Researcher: The target is small ribosomal subunit protein bS6 from Acidobacteriota: MALYELGLVLTPDLEDEAREAFIGELKQLLATQGATIVKEDVWGKRTLAYPIRHKREGYYLFWQFEAPGTAVAPLEYKLRLSDEVLRYLTLNLDRELRRARKLSAARAAQQAAKAAEQGTEAVPAPAAGEVGASPTEEA

The starting design is a 69-residue minibinder: GKREELKERLLILYAEILEEIAKEDPKKAEELRGKAFEMASAIMDYILSGEYEKAEEEIKRFREEFLGQ

The two are predicted to dock like this:
């Protein structure tokens, strides 16, 4: 069991009833796979940052759900085959956030080590300049 | 293989970007999250379609845009 997040963009061309029926199919699929939706964020129709399949709008929906790892492949297969879906992405929140934090820490350590190495690089010290004749003394 | 390697790299990068976005004020974070999701999902589509060279290129652009690297 792990916590996942699904981001979903549906075609703007669906009537409300058809969209809700499709969402219901997805919820039923998740339930069949042993998943439980723990958070639903409906953003609704929004202008896309970039056109997708010539659409300039999409219906945005985000779910967090707890599920066995075996639930993800059937979900993604359904989403990939569905003409209703413009974009989707599933993220294993438990695993990927931990991995991301580890990589960020490693990068920070690498950058600090690299900066220290550059800061300690020897600079050739040419011979010290010699001061010319003494200034004239004035009383 | 290549497909699974790129999927892992993308998902880790996406998680890093989401953590960075979370540091912004809520209104800005919501806007950035939408853009990040759109880019990440498009890259995943390239990977699943076997367009690995395009996916590599877009992963680099994704990192540069959100992490400045």
């Amino acid at each position: 069991m792990a916590l996942y997040e699904l981001g979903l963009v549906l075609t703007p061309d669906l009537e409300d009833e058809a969209r809700e029926a499709f969402i219901g199919e997805l919820k039923q699929l998740l339930a069949t796979q042993g998943a439980t939706i723990v958070k639903e964020d409906v953003w609704g129709k929004r202008t896309l940052a970039y056109p997708i399949r010539h659409k300039r709008e999409g219906y945005y929906l985000f779910w967090q759900f707890e599920a066995p790892g075996t639930a993800v492949a059937p979900l993604e297969y359904k989403l990939r085959l569905s003409d209703e879906v413009l974009r989707y992405l599933t993220l294993n929140l438990d695993r990927e956030l931990r991995r991301a934090r580890k990589l960020s820490a490693a990068r920070a350590a690498q950058q600090a080590a690299k900066a220290a190495e550059q800061g300690t690089e020897a600079v050739p010290a040419p011979a010290a300049g010699e001061v010319g004749a003494s200034p004239t003394e004035e009383a | 293989g290549k497909r699974e390697e790129l999927k892992e790299r993308l998902l880790i990068l996406y998680a890093e970007i989401l953590e960075e976005i979370a540091k912004e004020d809520p209104k800005k974070a919501e806007e950035l999250r939408g853009k990040a999701f759109e880019m990440a999902s498009a890259i995943m589509d390239y990977i699943l379609s076997g367009e690995y060279e395009k996916a590599e290129e877009e992963i680099k652009r994704f990192r540069e845009e959100f992490l400045g690297q």

Where does it sit?

Modeller: Its first helix lies along the target helix carrying Glu96, Arg99 and Arg107. Its second covers the target's sheet, including Trp43, Phe62 and Leu89, and reaches the loop around Ala49. All structures and outcomes here are computed predictions, not measurements.

Researcher: What does Glu16→Thr do in the binder's first helix?

Modeller: It is predicted to be neutral. Threonine only grazes target Ala100, giving up a hydrogen bond to Ser104 and a salt bridge to Arg107, so those links seem dispensable. The starting design remains the running best, which changes only with a predicted gain.

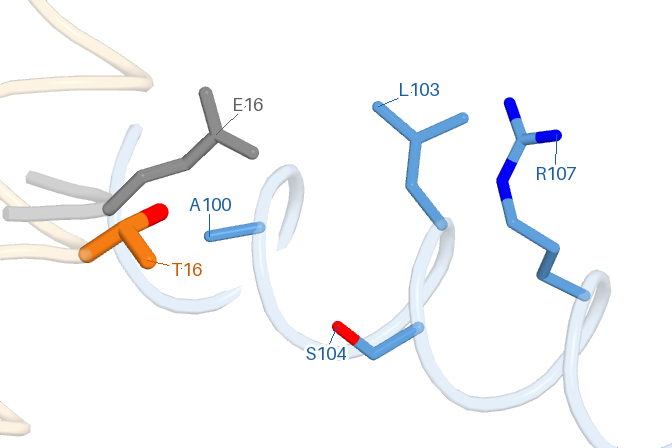
Glu16→Thr near target Ala100, Ser104 and Arg107, with the old side chain gray, the new orange and target residues blue. Throughout, dashed lines are the polar contacts of just the one model drawn; the description keeps to bonds found in a majority of the models.

Researcher: And Glu30→Arg, in the second helix?

Modeller: Predicted affinity rises, and the mutation is kept. Both side chains rest against target Trp43, but arginine adds a salt bridge to Asp41, which may help in this setting.

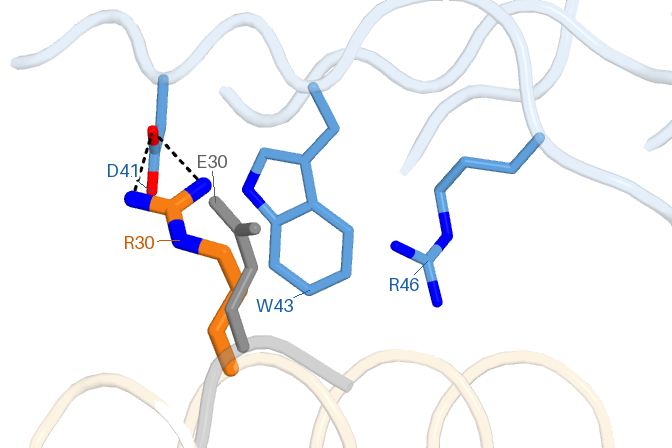
Glu30→Arg beside target Asp41, Trp43 and Arg46.

Researcher: What about Arg33→Met, one turn along?

Modeller: Predicted affinity holds steady. Methionine loses the salt bridge to target Glu5 but keeps Trp43 and adds Phe62, so nonpolar packing may compensate.

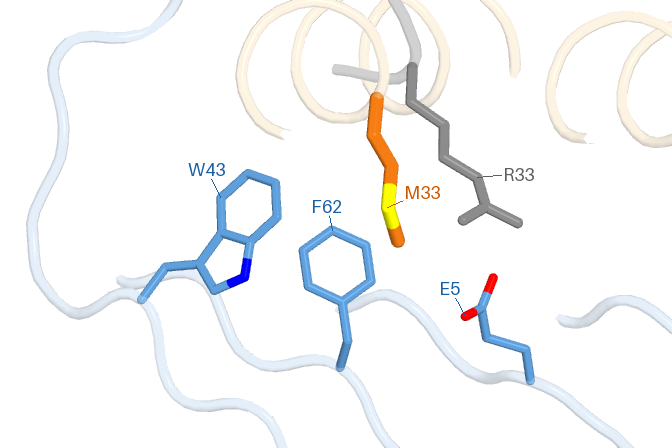
Arg33→Met with target Glu5, Trp43 and Phe62.

Researcher: How do Glu8→Gly and Leu11→Gln fare together?

Modeller: The pair is predicted to be neutral. Glycine gives up a faint contact with target Arg99, while glutamine stays on Leu91 and also reaches Glu96. Elsewhere, binder Leu48 meets target Arg80, and binder Arg30 loses its salt bridge.

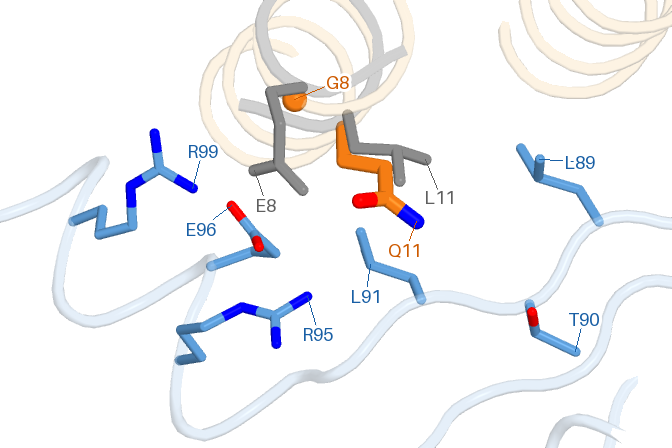
Leu11→Gln and Glu8→Gly near target Leu91, Glu96 and Arg99.

Researcher: And Glu16→Tyr with Phe37→Asn?

Modeller: Predicted affinity falls sharply, and the binder sits differently. Phe37 had covered a patch including target Gly7, Val9, Phe62 and Leu89; asparagine instead hydrogen-bonds to the target's Thr90 backbone. Position 16 leaves target Ala100 and brushes Tyr50 and Pro51. Losing the aromatic anchor is the likelier cause, though this round cannot separate the mutations.

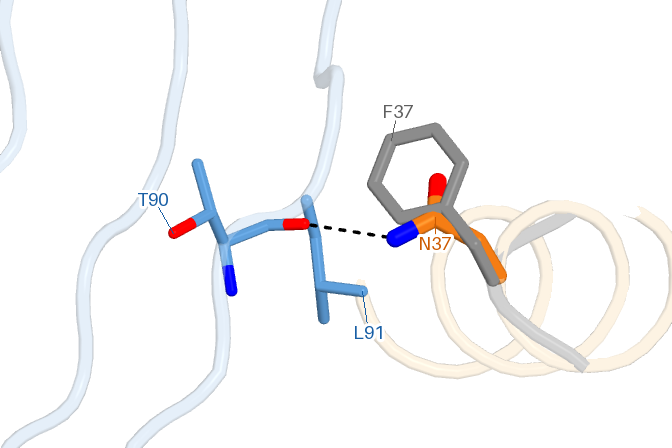
Phe37→Asn near target Thr90 and Leu91, with the old binder overlaid on the new pose.

Researcher: What happens with Ile12→Glu?

Modeller: Predicted affinity is about the same. Glutamate still lies against target Arg99 and adds a salt bridge to it, but also approaches the negative Glu96. Attraction and repulsion may cancel.

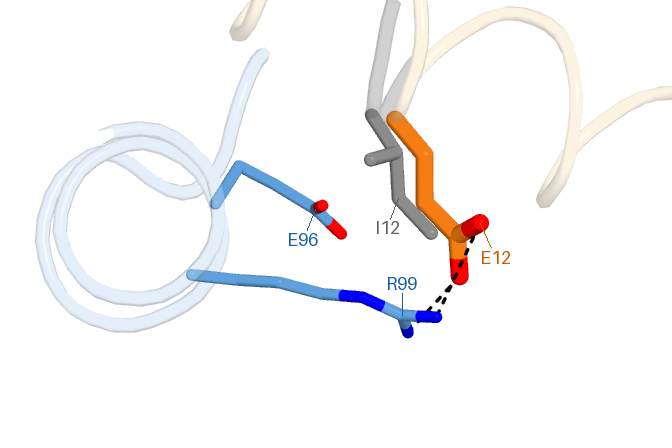
Ile12→Glu beside target Glu96 and Arg99.

Researcher: And Leu11→Tyr?

Modeller: This is expected to be a stronger binder and becomes the running best. Tyrosine keeps leucine's contact with target Leu91 and extends to Glu96, while binder Leu48 meets target Arg80. The glutamine variant made those contacts without a gain, so the ring's broader surface may matter, although Glu8→Gly clouds that comparison.

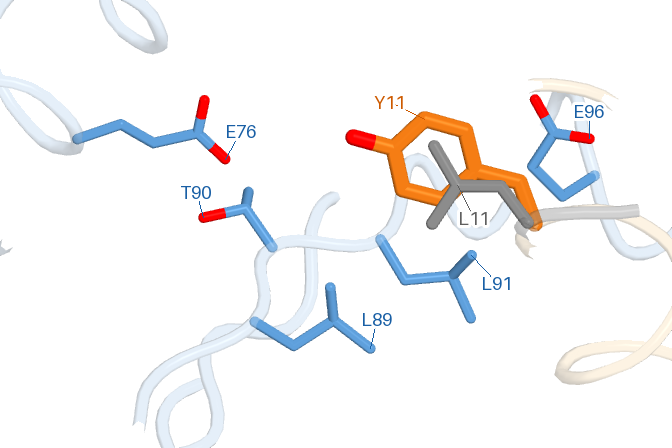
Leu11→Tyr with target Leu89, Leu91 and Glu96.

Researcher: What does Arg33→Asn do?

Modeller: It is predicted to be deleterious. The short asparagine holds no lasting contact, losing both target Glu5 and Trp43, and binder Glu8 and Glu16 also lose salt bridges. Since methionine was tolerated, reaching the aromatic surface probably matters more than charge.

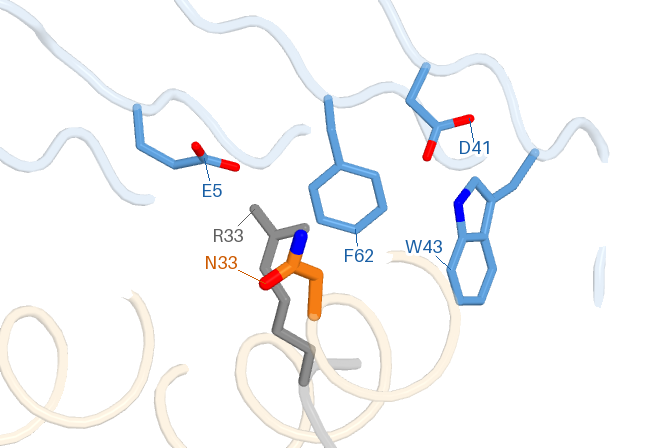
Arg33→Asn near target Glu5, Trp43 and Phe62.

Researcher: How about Arg33→Lys with Gly34→Gln?

Modeller: Predicted affinity is higher, and both are carried forward. Lysine preserves the contacts with target Glu5 and Trp43 and adds Phe62. Where glycine hardly reached Trp43, glutamine lies against target Trp43, Arg46 and Tyr60, hydrogen-bonding to the latter two and the Thr47 backbone. Filling that space plausibly helps, but neither mutation appears alone.

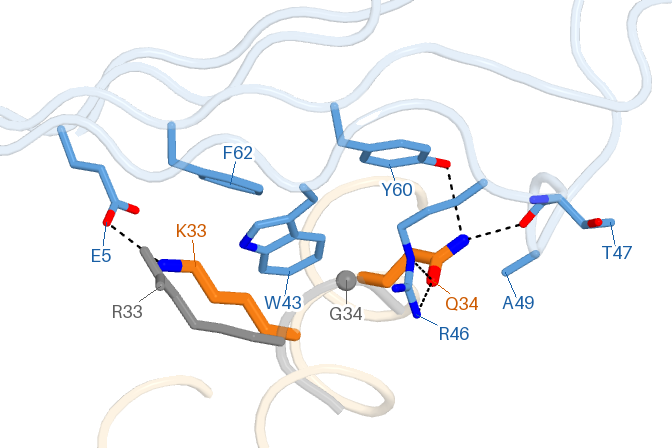
Gly34→Gln and Arg33→Lys among target Glu5, Trp43, Arg46, Thr47, Tyr60 and Phe62.

Researcher: What if Arg30→Glu restores the original residue?

Modeller: Predicted affinity hardly moves, so arginine stays. Glutamate keeps target Trp43 and trades the Asp41 salt bridge for one with Arg46, which loses its hydrogen bond to binder Gln34. Arginine's earlier advantage apparently depends on its neighbours.

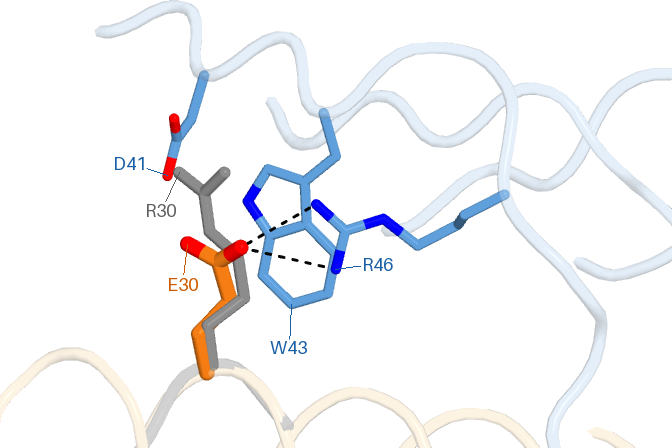
Arg30→Glu beside target Asp41, Trp43 and Arg46.

Researcher: And Glu19→Arg with Glu38→Arg?

Modeller: That brings a large predicted loss. Position 19 leaves target Leu97 and puts a positive charge beside Arg101. Position 38 still touches target Leu48 and Ala49 but loses hydrogen bonds to Tyr60 and the backbone of Ala49 and Tyr50. Binder Gln34 also loses hydrogen bonds. Both repulsion and arginine's inability to replace glutamate as an acceptor could contribute.

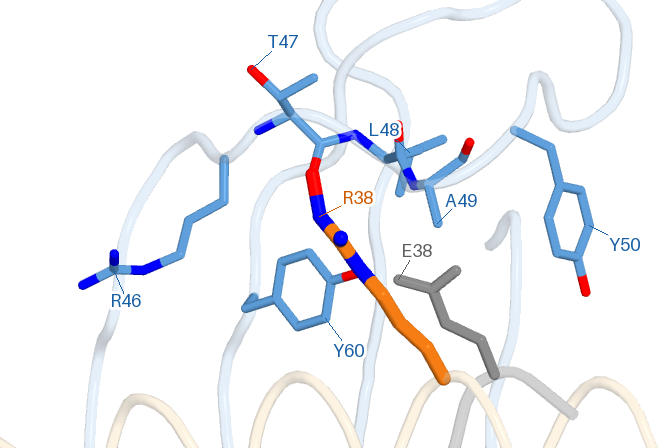
Glu38→Arg near target Leu48, Ala49, Tyr50 and Tyr60.

Researcher: What about Ile12→Thr with Ser41→Thr?

Modeller: Together they are predicted to be neutral. Thr12 keeps target Arg99 and exchanges packing against Ala100 and Leu103 for hydrogen bonds to Glu96, perhaps an even trade. Position 41 rests on target Arg87 either way.

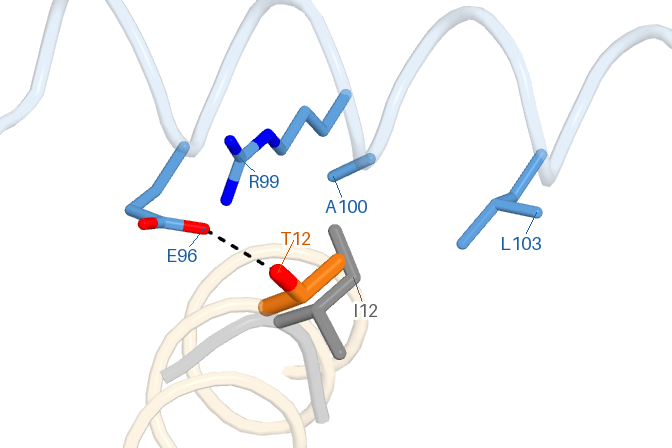
Ile12→Thr with target Glu96, Arg99, Ala100 and Leu103.

Researcher: And Met39→Ile with Glu65→Trp?

Modeller: Predicted affinity stays level. Isoleucine reaches target Tyr50, where methionine had no stable contact, without evident benefit. Position 65, on the binder's third helix, stays out of the interface.

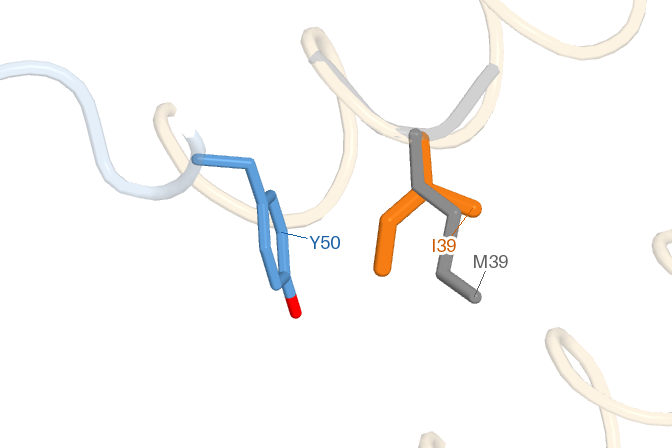
Met39→Ile beside target Tyr50.

Researcher: How do Tyr14→Gln and Arg30→Met fare?

Modeller: The design is expected to bind about as well as the running best. Glutamine keeps target Leu89 but loses Leu91. Methionine lies against target Trp43 and Arg46, shedding both the attraction to Asp41 and the repulsion from Arg46, which may balance.

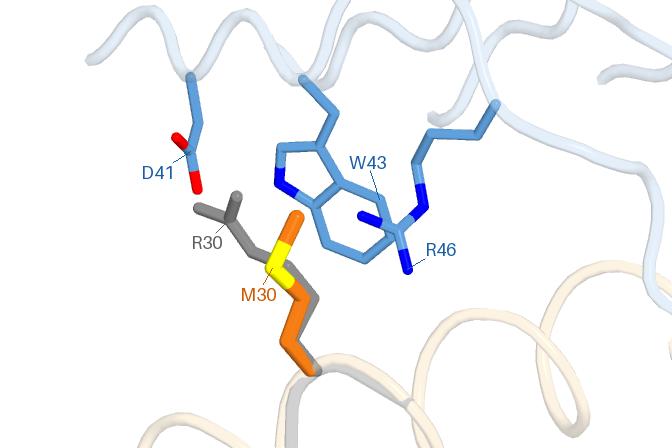
Arg30→Met near target Asp41, Trp43 and Arg46.

Researcher: And Tyr14→Phe with Met44→Glu?

Modeller: Predicted affinity is far lower. Phenylalanine retains the contacts with target Leu89 and Leu91, whereas glutamate only skims Tyr88 and Leu89, replacing methionine's packing against Leu89. A charge beside that hydrophobic surface is the likelier problem, though it is not isolated.

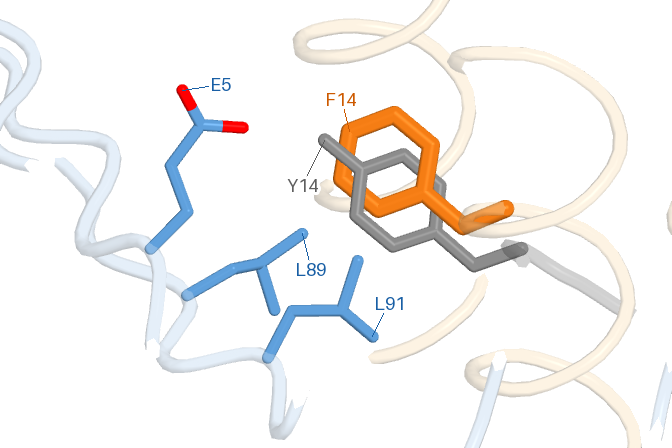
Tyr14→Phe with target Glu5, Leu89 and Leu91.

Researcher: What does Arg30→Lys do?

Modeller: It is predicted to be neutral. Lysine stays on target Trp43 and near the positive Arg46 but lacks the Asp41 salt bridge, again suggesting that bridge is optional.

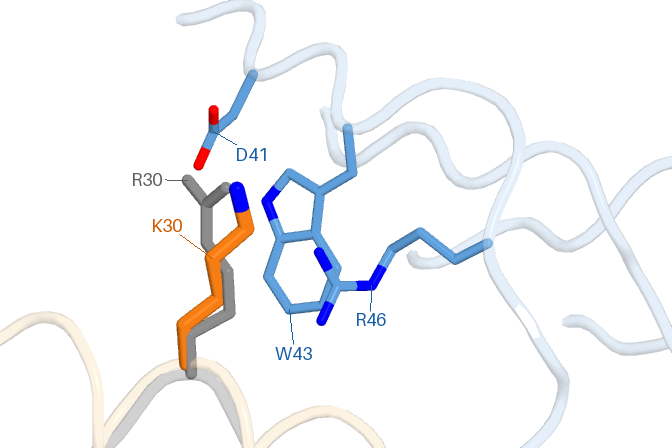
Arg30→Lys beside target Asp41, Trp43 and Arg46.

Researcher: And Glu16→Lys?

Modeller: Predicted affinity is essentially unchanged. Lysine loses target Leu103 and the Arg107 salt bridge, and only brushes Ala100 and Ser104. As with threonine, the position seems to contribute little.

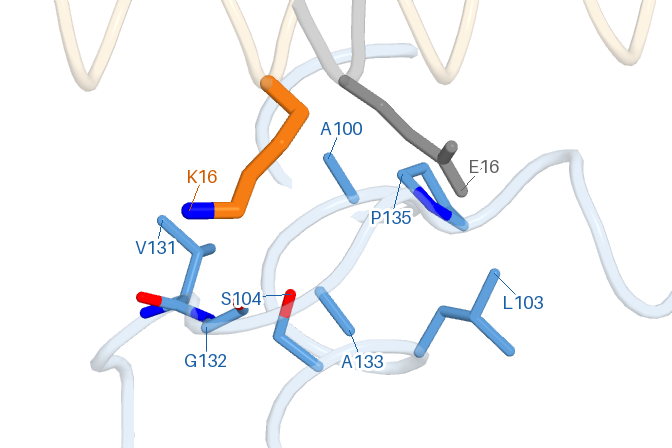
Glu16→Lys near target Ala100, Leu103 and Ser104.

Researcher: Which design is best overall?

Modeller: The one carrying Leu11→Tyr, Glu30→Arg, Arg33→Lys and Gly34→Gln, with a confidently modelled interface and far higher predicted affinity than the start: GKREELKERLYILYAEILEEIAKEDPKKARELKQKAFEMASAIMDYILSGEYEKAEEEIKRFREEFLGQ

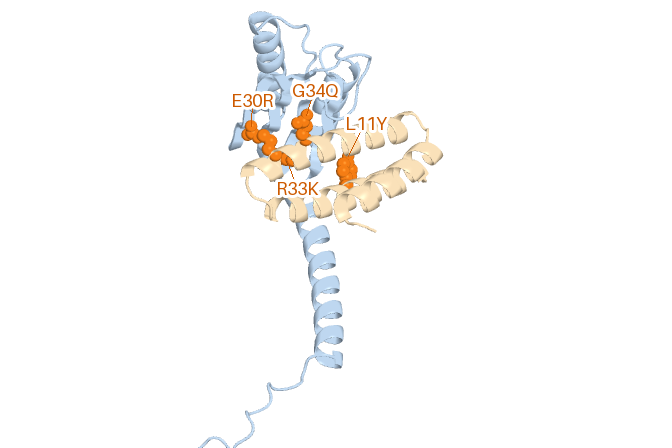
The final complex, with the target pale blue, the binder pale orange and side chains that differ from the start as orange spheres.

Researcher: So what does this target want from a binder?

Modeller: The predictions favor hydrophobic cover for its sheet: binder Phe37 over target Val9 and Phe62, Met44 against target Leu89, and Tyr11 against target Leu91 and Glu96. They also favor a long side chain at binder position 33 that reaches target Trp43, with binder Gln34 and Glu38 hydrogen-bonding to target Tyr60 and the backbone around Ala49.

Binder positions 12 and 16 tolerate varied residues, as does 30 once Lys33 and Gln34 are present. Avoid a short polar residue at 33. Judging only from paired mutations, also avoid a small polar residue at 37, a negative charge at 44, and positive charges at 19 and 38.